# Fitting a nanobody to a YbjN surface

How can a binder cover greasy side chains without stranding the charges that lie among them? That was the problem posed by this site on a YbjN domain-containing protein from Candidatus Thorarchaeota, where helices, loops and a strand mix nonpolar residues with acids and bases.

The target sequence was: MSKLDDIAALLDEIEIIYTREEAGLLMVWDTAQFDDLKVLILASPDENWIFITALFTKFSKIPQEEQHKLMYDMLVSSWKVNGVKFVITKDDYISVTAETNDTDLTGEELRTLIDNTVGACDVLATFTPGYGD

The starting nanobody was: EVQLVESGGGVVQPGGSLRLSCAASGSISGAILMAWYRQAPGKQRELVALILSNGFAVSADSVKGRFTISRVNAKDTVYLQMNSLRPEDTALYYCYMLSMGGRPSLQYWGQGTLVTVSS

Backbone model:
Amino acid sequence: MSKLDDIAALLDEIEIIYTREEAGLLMVWDTAQFDDLKVLILASPDENWIFITALFTKFSKIPQEEQHKLMYDMLVSSWKVNGVKFVITKDDYISVTAETNDTDLTGEELRTLIDNTVGACDVLATFTPGYGD
Amino acid sequence: EVQLVESGGGVVQPGGSLRLSCAASGSISGAILMAWYRQAPGKQRELVALILSNGFAVSADSVKGRFTISRVNAKDTVYLQMNSLRPEDTALYYCYMLSMGGRPSLQYWGQGTLVTVSS
């Protein structure tokens, strides 16, 4: 069927709660840093890739004097955190994104990608106190 | 259910050191992260430091360079080494574990251990 249908079956297997949205599969996480952290799983238009992504706030909302340090911390964290990148999207959103094109993805491997993404969101919150809403 | 028990708090003079320990009743190797939070009277609880399963650690700016979080998975224990302590570090320190459970996430908090920095 679709790539997202395959991923939904894996989420069911590993007992992760999600909802189907127009854009993809939505998970909601509570952490010490976030109430209702939204993590979305998307498929590429050609169905070859999936992305596990969380959007933070717009980069332009970060005070200008803090922007250089934030960008540096994001780049360093992209190197140190496994399988996740810290980015600024074309729509100016600070984001955490994992991605894979693995055609034989297992539930355990999907769980690892999700864990890395959620953990990275709490890391990001340490760079941007007060902007995690 | 996992229980977290902190120890190592106490009274120390400014400039002193303390090492906090957090013993978990279950495995921490599967946790998304472990962390220390603190709360001073009349203030909001704040992150002190967190550590990911791969060992990557981040500290709050207010303690950076003075406090170091570490974990020993074989002992199911997380530590906070606190050096160059200041009166503003006085707080109740809580251990925190984030895990992927049956619901989207499971959060576990310890009862806290008190650190007092005073002459």

Every structure and binding outcome here was computed, and none was measured. A script chose the substitutions, applying each set to the best sequence so far, which I'll call the working design. Numbering runs sequentially along each chain rather than by an antibody scheme.

In the starting model, the nanobody's CDR1 and CDR2 loops lay along the target helix carrying Asp115 and Asp122. CDR3 reached over the target's Trp29 and the loop that follows it.

## The base of CDR3 and the neighboring loops

Per the model, the first design, Y96P/L98T, probably impaired recognition of the target severely. At the base of CDR3, Tyr96 had rested on the target's Ala32 and hydrogen-bonded to its backbone, while the binder's Leu98 lay against target Thr31. The variant could not be placed reliably. Lost packing or a backbone distorted by proline could have been responsible.

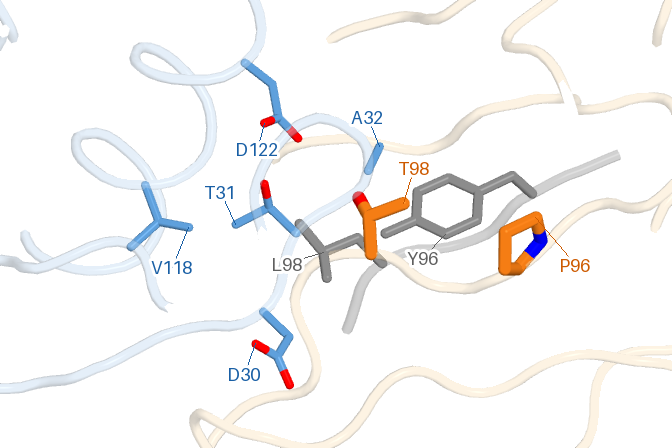
Y96P/L98T is shown near target Thr31 and Ala32, with old side chains in gray, new ones in orange and target residues in blue. Each close-up shows one of several predicted models, with close polar atoms joined by dashes; the text counts only contacts that most of the models share.

I'd call the next design, I32V/G102M, neutral for predicted binding. In CDR1, valine met the target's Asp115 just as isoleucine had. In CDR3, Met102 settled against target Glu15, which glycine had only grazed, but the binder's Met100 lost touch with target Arg111. Those changes may have offset each other, and the starting sequence remained the working design.

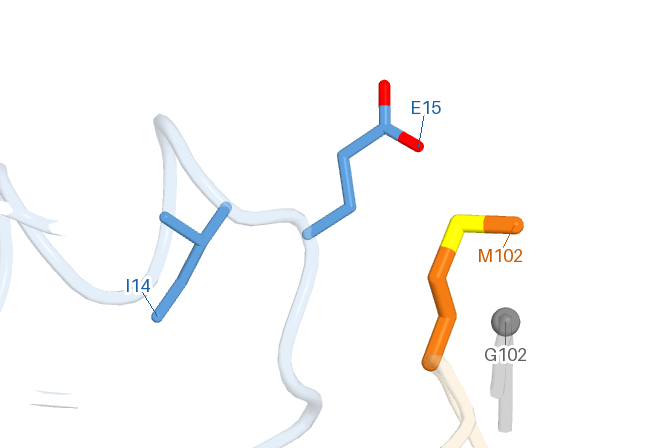
G102M is shown beside target Ile14 and Glu15.

## The helical face and its border with the strand

Judged against the working design, L52F/P104L had a looser predicted hold. Phe52 in CDR2 reached the same target residues as leucine had: Val81, Gly119 and Val123. In CDR3, Leu104 only skimmed the target's Trp29, whereas proline had packed against both it and Ile17. The binder's Asn54 also lost its hydrogen bond to the target backbone at Lys80. Either substitution could have disturbed the fit.

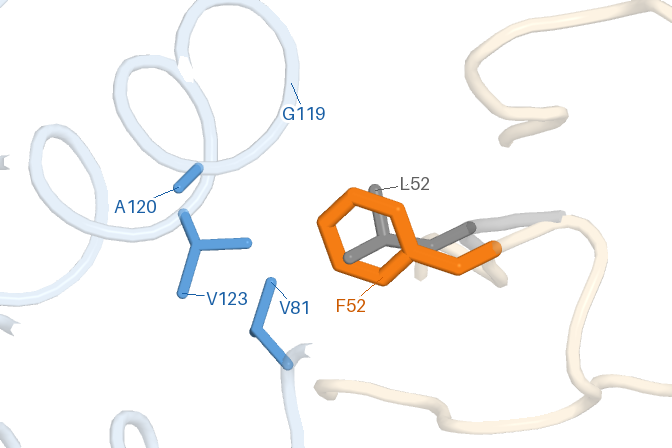
L52F is shown with target Val81, Gly119, Ala120 and Val123.

According to the model, L33G/L52A probably did serious harm to recognition. Leu33 in CDR1 had leaned on the target's Asp122, next to the patch covered by the binder's Leu52. With both trimmed away, no trustworthy complex emerged. I suspect that too little side chain remained to fill the space against the helix.

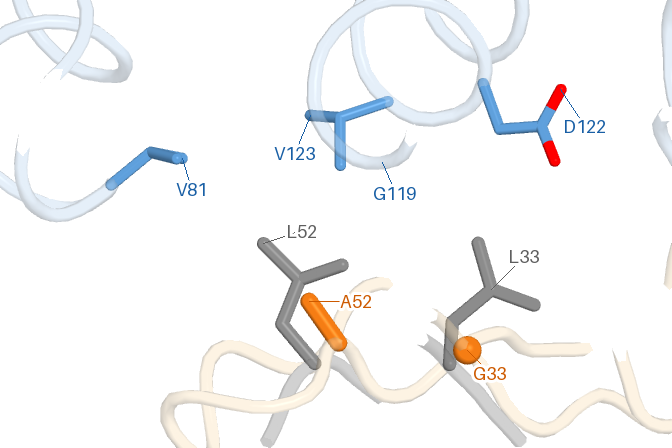
L33G/L52A is shown opposite target Val81, Gly119, Asp122 and Val123.

I'd count L33Y/S105F a winner for predicted binding, and it became the working design. The binder's Tyr33 still lay against target Asp122 and now hydrogen-bonded to it. In CDR3, Phe105 gave up serine's hydrogen bond to the target backbone at Asp30, but kept the contact with Trp29 and reached Val118. A hydroxyl suits a carboxylate, and an aromatic ring suits a nonpolar patch, so either or both may have helped.

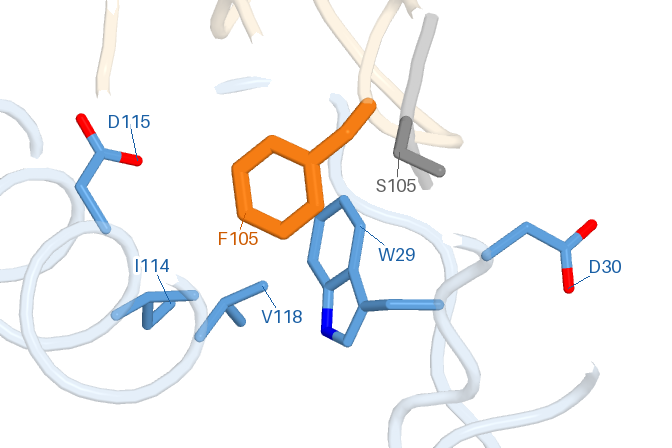
S105F is shown among target Trp29, Asp30, Ile114, Asp115 and Val118.

Compared with that working design, F56Y/G101D was predicted to hold less firmly. In CDR2, Phe56 had rested on the target's Trp79 and Lys80; tyrosine shifted toward Val81 and hydrogen-bonded to Ser77. Meanwhile, the backbone of binder Ala57 lost its bond to target Lys80. Asp101 in CDR3 found no lasting partner, and its charge may have been unwelcome on a surface rich in acids.

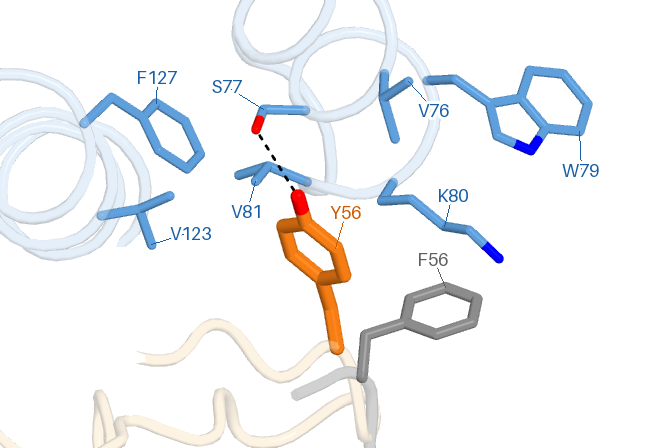
F56Y is shown with nearby target residues, including Ser77, Trp79, Lys80 and Val81.

## CDR3 and the charged rim

In the model, R103L/Q107D probably weakened recognition a great deal. The binder's Arg103 had stretched across target Ile17 and Trp29 and bonded to the backbone of Val28; leucine kept only the Ile17 contact. The binder's Gln107 had hydrogen-bonded to the target backbone at Asp30 and Ala32, whereas aspartate scarcely reached that loop. Neither new side chain can donate a hydrogen bond, which may explain the loss.

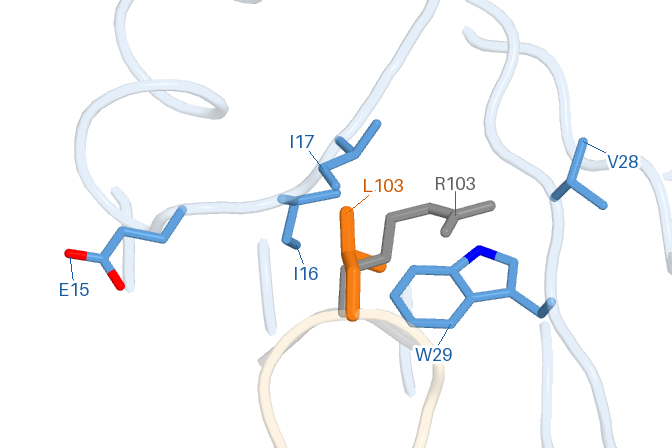
R103L is shown near target Glu15, Ile17, Val28 and Trp29.

I'd rate A31I/G101S/G102R/P104G a gain for predicted binding, and all four substitutions were carried forward. In CDR3, Arg102 formed a salt bridge with the target's Glu15, and the backbones of binder Ser101 and Gly104 hydrogen-bonded to target Arg111. These positions had previously made only glancing contacts. Replacing proline with glycine may have let the loop turn toward that arginine, though no substitution was tested alone. Ile31 in CDR1, like alanine before it, had no consistent partner.

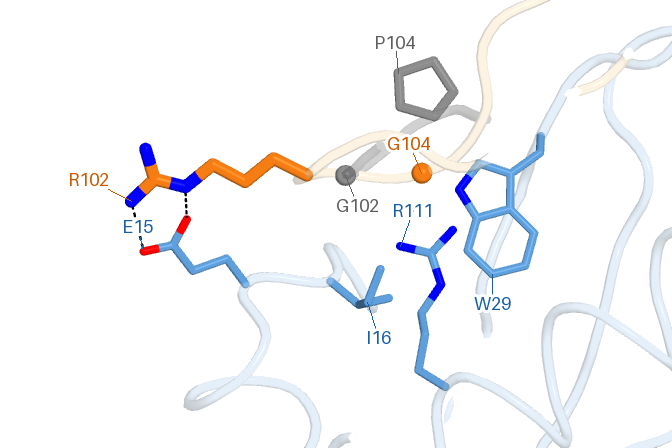
G102R/P104G is shown with target Glu15, Ile16, Trp29 and Arg111.

Set against the updated working design, I32Y/Q107R had a far looser computed hold. The binder's Ile32 had sat on target Asp115, and its Gln107 had engaged target Thr31 and the backbone of Ala32. The variant had no dependable placement. Both replacements were larger, so crowding was a plausible cause.

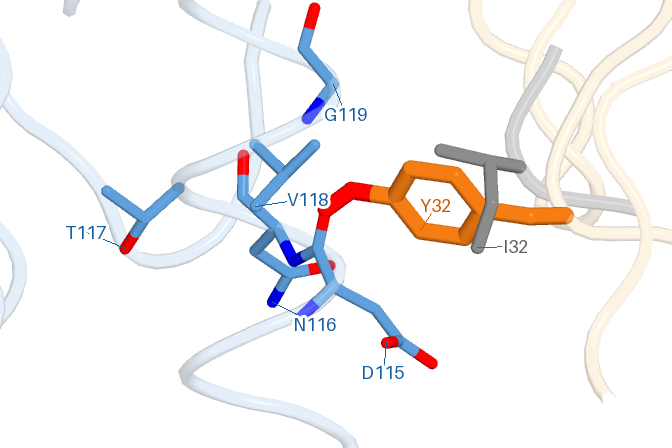
I32Y is shown beside the target stretch from Asp115 to Gly119.

Per the model, S29L/M100R probably enhanced recognition, and the pair joined the working design. In CDR3, Met100 had simply rested on the target's Arg111. Arginine kept that contact and added salt bridges to target Glu108 and Asp115, which apparently outweighed having a like charge close by. In CDR2, Leu52 also regained the target's Gly119 and Val123. Binder position 29, in CDR1, made no stable contact before or after, so Arg100 was the likelier contributor, although the pair was never separated.

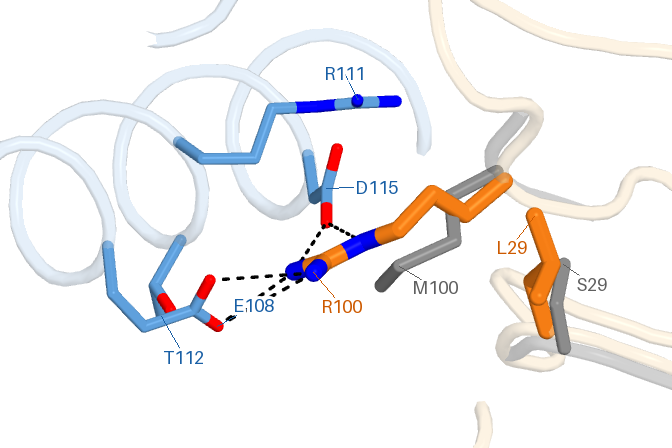
S29L/M100R is shown with target Glu108, Arg111, Thr112 and Asp115.

## Across the nonpolar patches and the acidic helix

I'd call L52Y/Y96R/R103D/F105W a heavy loser for predicted binding. The binder's Leu52 and Tyr96 had held their usual patches, its Arg103 now only brushed the target, and its Phe105 covered target Trp29, Ile114, Asp115 and Val118. The model found no convincing arrangement for the variant. Larger rings may have overfilled the nonpolar patches, or the altered charges may have been poorly accommodated.

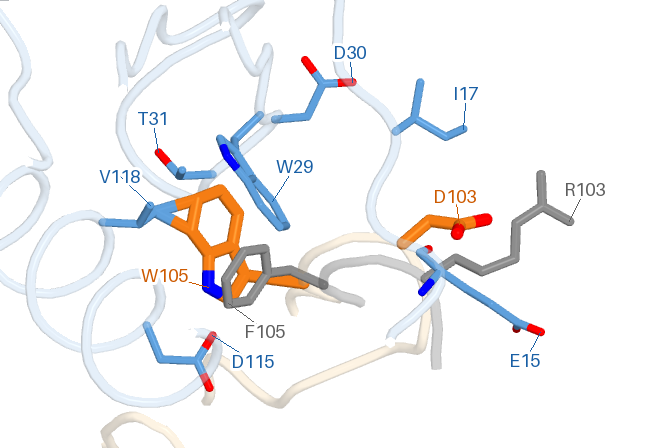
R103D/F105W is shown near target Glu15, Ile17, Trp29 and Val118.

Relative to the working design, Y33H/F56L/S101T/F105L was expected to grip much more weakly. The binder's His33 preserved the hydrogen bond to target Asp122, and its Thr101 preserved the backbone bond to target Arg111. However, Leu105 in CDR3 no longer reached target Ile114 or Asp115, and Leu56 in CDR2 slid from target Ser77 and Val81 toward Trp79. Since those hydrogen bonds survived, I would look first to the lost aromatic packing.

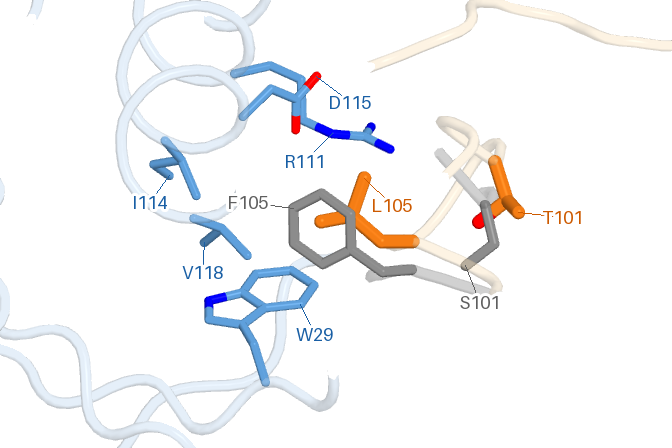
S101T/F105L is shown with target Trp29, Arg111, Ile114, Asp115 and Val118.

By the model's account, Y33R/L98N/R100K/R103Y probably damaged recognition badly. The binder's Tyr33 and Arg100 had engaged the acids along the target helix, while its Leu98 and Arg103 had made only light contact. No reliable complex was obtained, so there were no new contacts to explain the result. Offering positive side chains to those acids was evidently not enough in this combination.

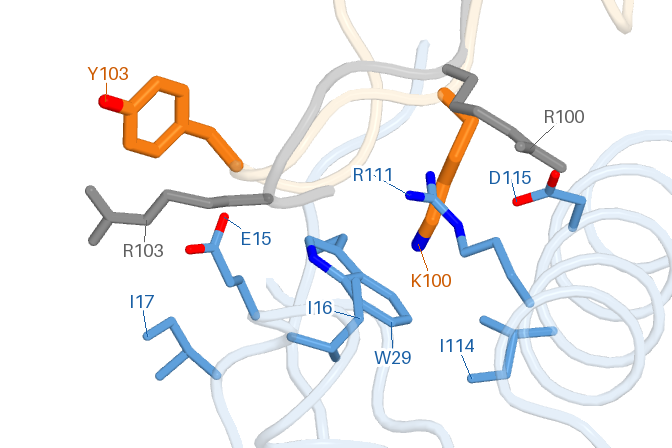
R100K/R103Y is shown with the variant laid onto the earlier design's pose, near target Glu15, Trp29, Arg111 and Asp115.

## The loop flanks and the tip of CDR3

I'd judge I31A/L106V neutral for predicted binding, and it was not carried forward. Neither binder position, in CDR1 and CDR3 respectively, touched the target consistently before or after, although some contacts shifted elsewhere. Restoring alanine at no apparent cost suggested that the earlier A31I had contributed little.

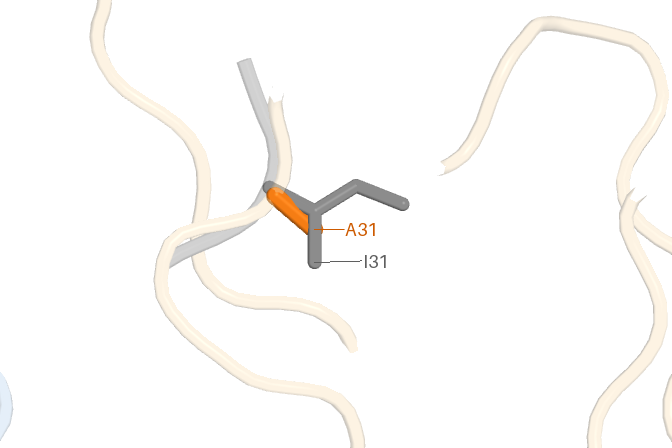
I31A is shown with no target residue close enough to be drawn.

Judged against the working design, G104D/F105M had a looser modelled hold. The binder's Met105 touched the same target residues as phenylalanine, though a flexible chain may cover them less well than a ring. Its Asp104 lost glycine's backbone bond to target Arg111, which bonded to the backbone of binder Arg102 instead. That suggested a rearranged CDR3 tip, but either substitution could have carried the cost.

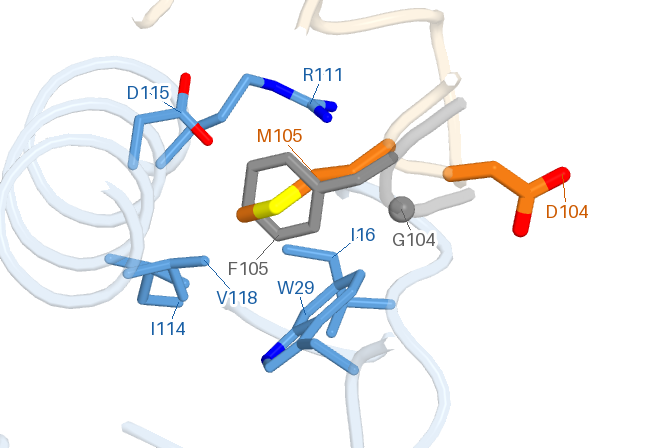
G104D/F105M is shown among target Trp29, Arg111, Ile114, Asp115 and Val118.

## The whole interface

The best design overall carried S29L/A31I/L33Y/M100R/G101S/G102R/P104G/S105F. It was predicted to bind far better than the starting nanobody, with a confidently modelled interface.

Its sequence was: EVQLVESGGGVVQPGGSLRLSCAASGSILGIIYMAWYRQAPGKQRELVALILSNGFAVSADSVKGRFTISRVNAKDTVYLQMNSLRPEDTALYYCYMLSRSRRGFLQYWGQGTLVTVSS

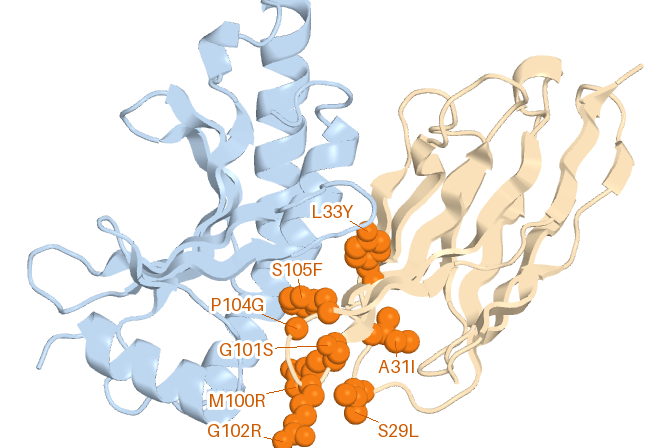
The whole final complex is shown with the target in pale blue, the binder in pale orange and side chains that differ from the start as orange spheres.

So what did this target want? At the center, the predictions favored aromatic side chains on the binder: Phe105 over target Trp29 and Val118, Tyr33 offering a hydroxyl to target Asp122, and Phe56 against target Lys80 and Val81. Beside them, the binder's medium-sized Leu52 covered target Gly119 and Val123, while its Tyr96 and Gln107 hydrogen-bonded to the target backbone at Ala32. At the rim, they favored the binder's Arg100 facing target Glu108 and Asp115, its Arg102 facing target Glu15, and its Ser101 and Gly104 presenting backbone to target Arg111.

They disfavored designs that shrank or enlarged the binder's Leu52, replaced its Tyr96 or Gln107, exchanged its interface phenylalanines for other side chains, or put aspartate into CDR3. Because substitutions always came in groups, each of those warnings is an inference. Taken together, the predictions favored a closely fitted nonpolar center, with arginines reaching the acids at its edge.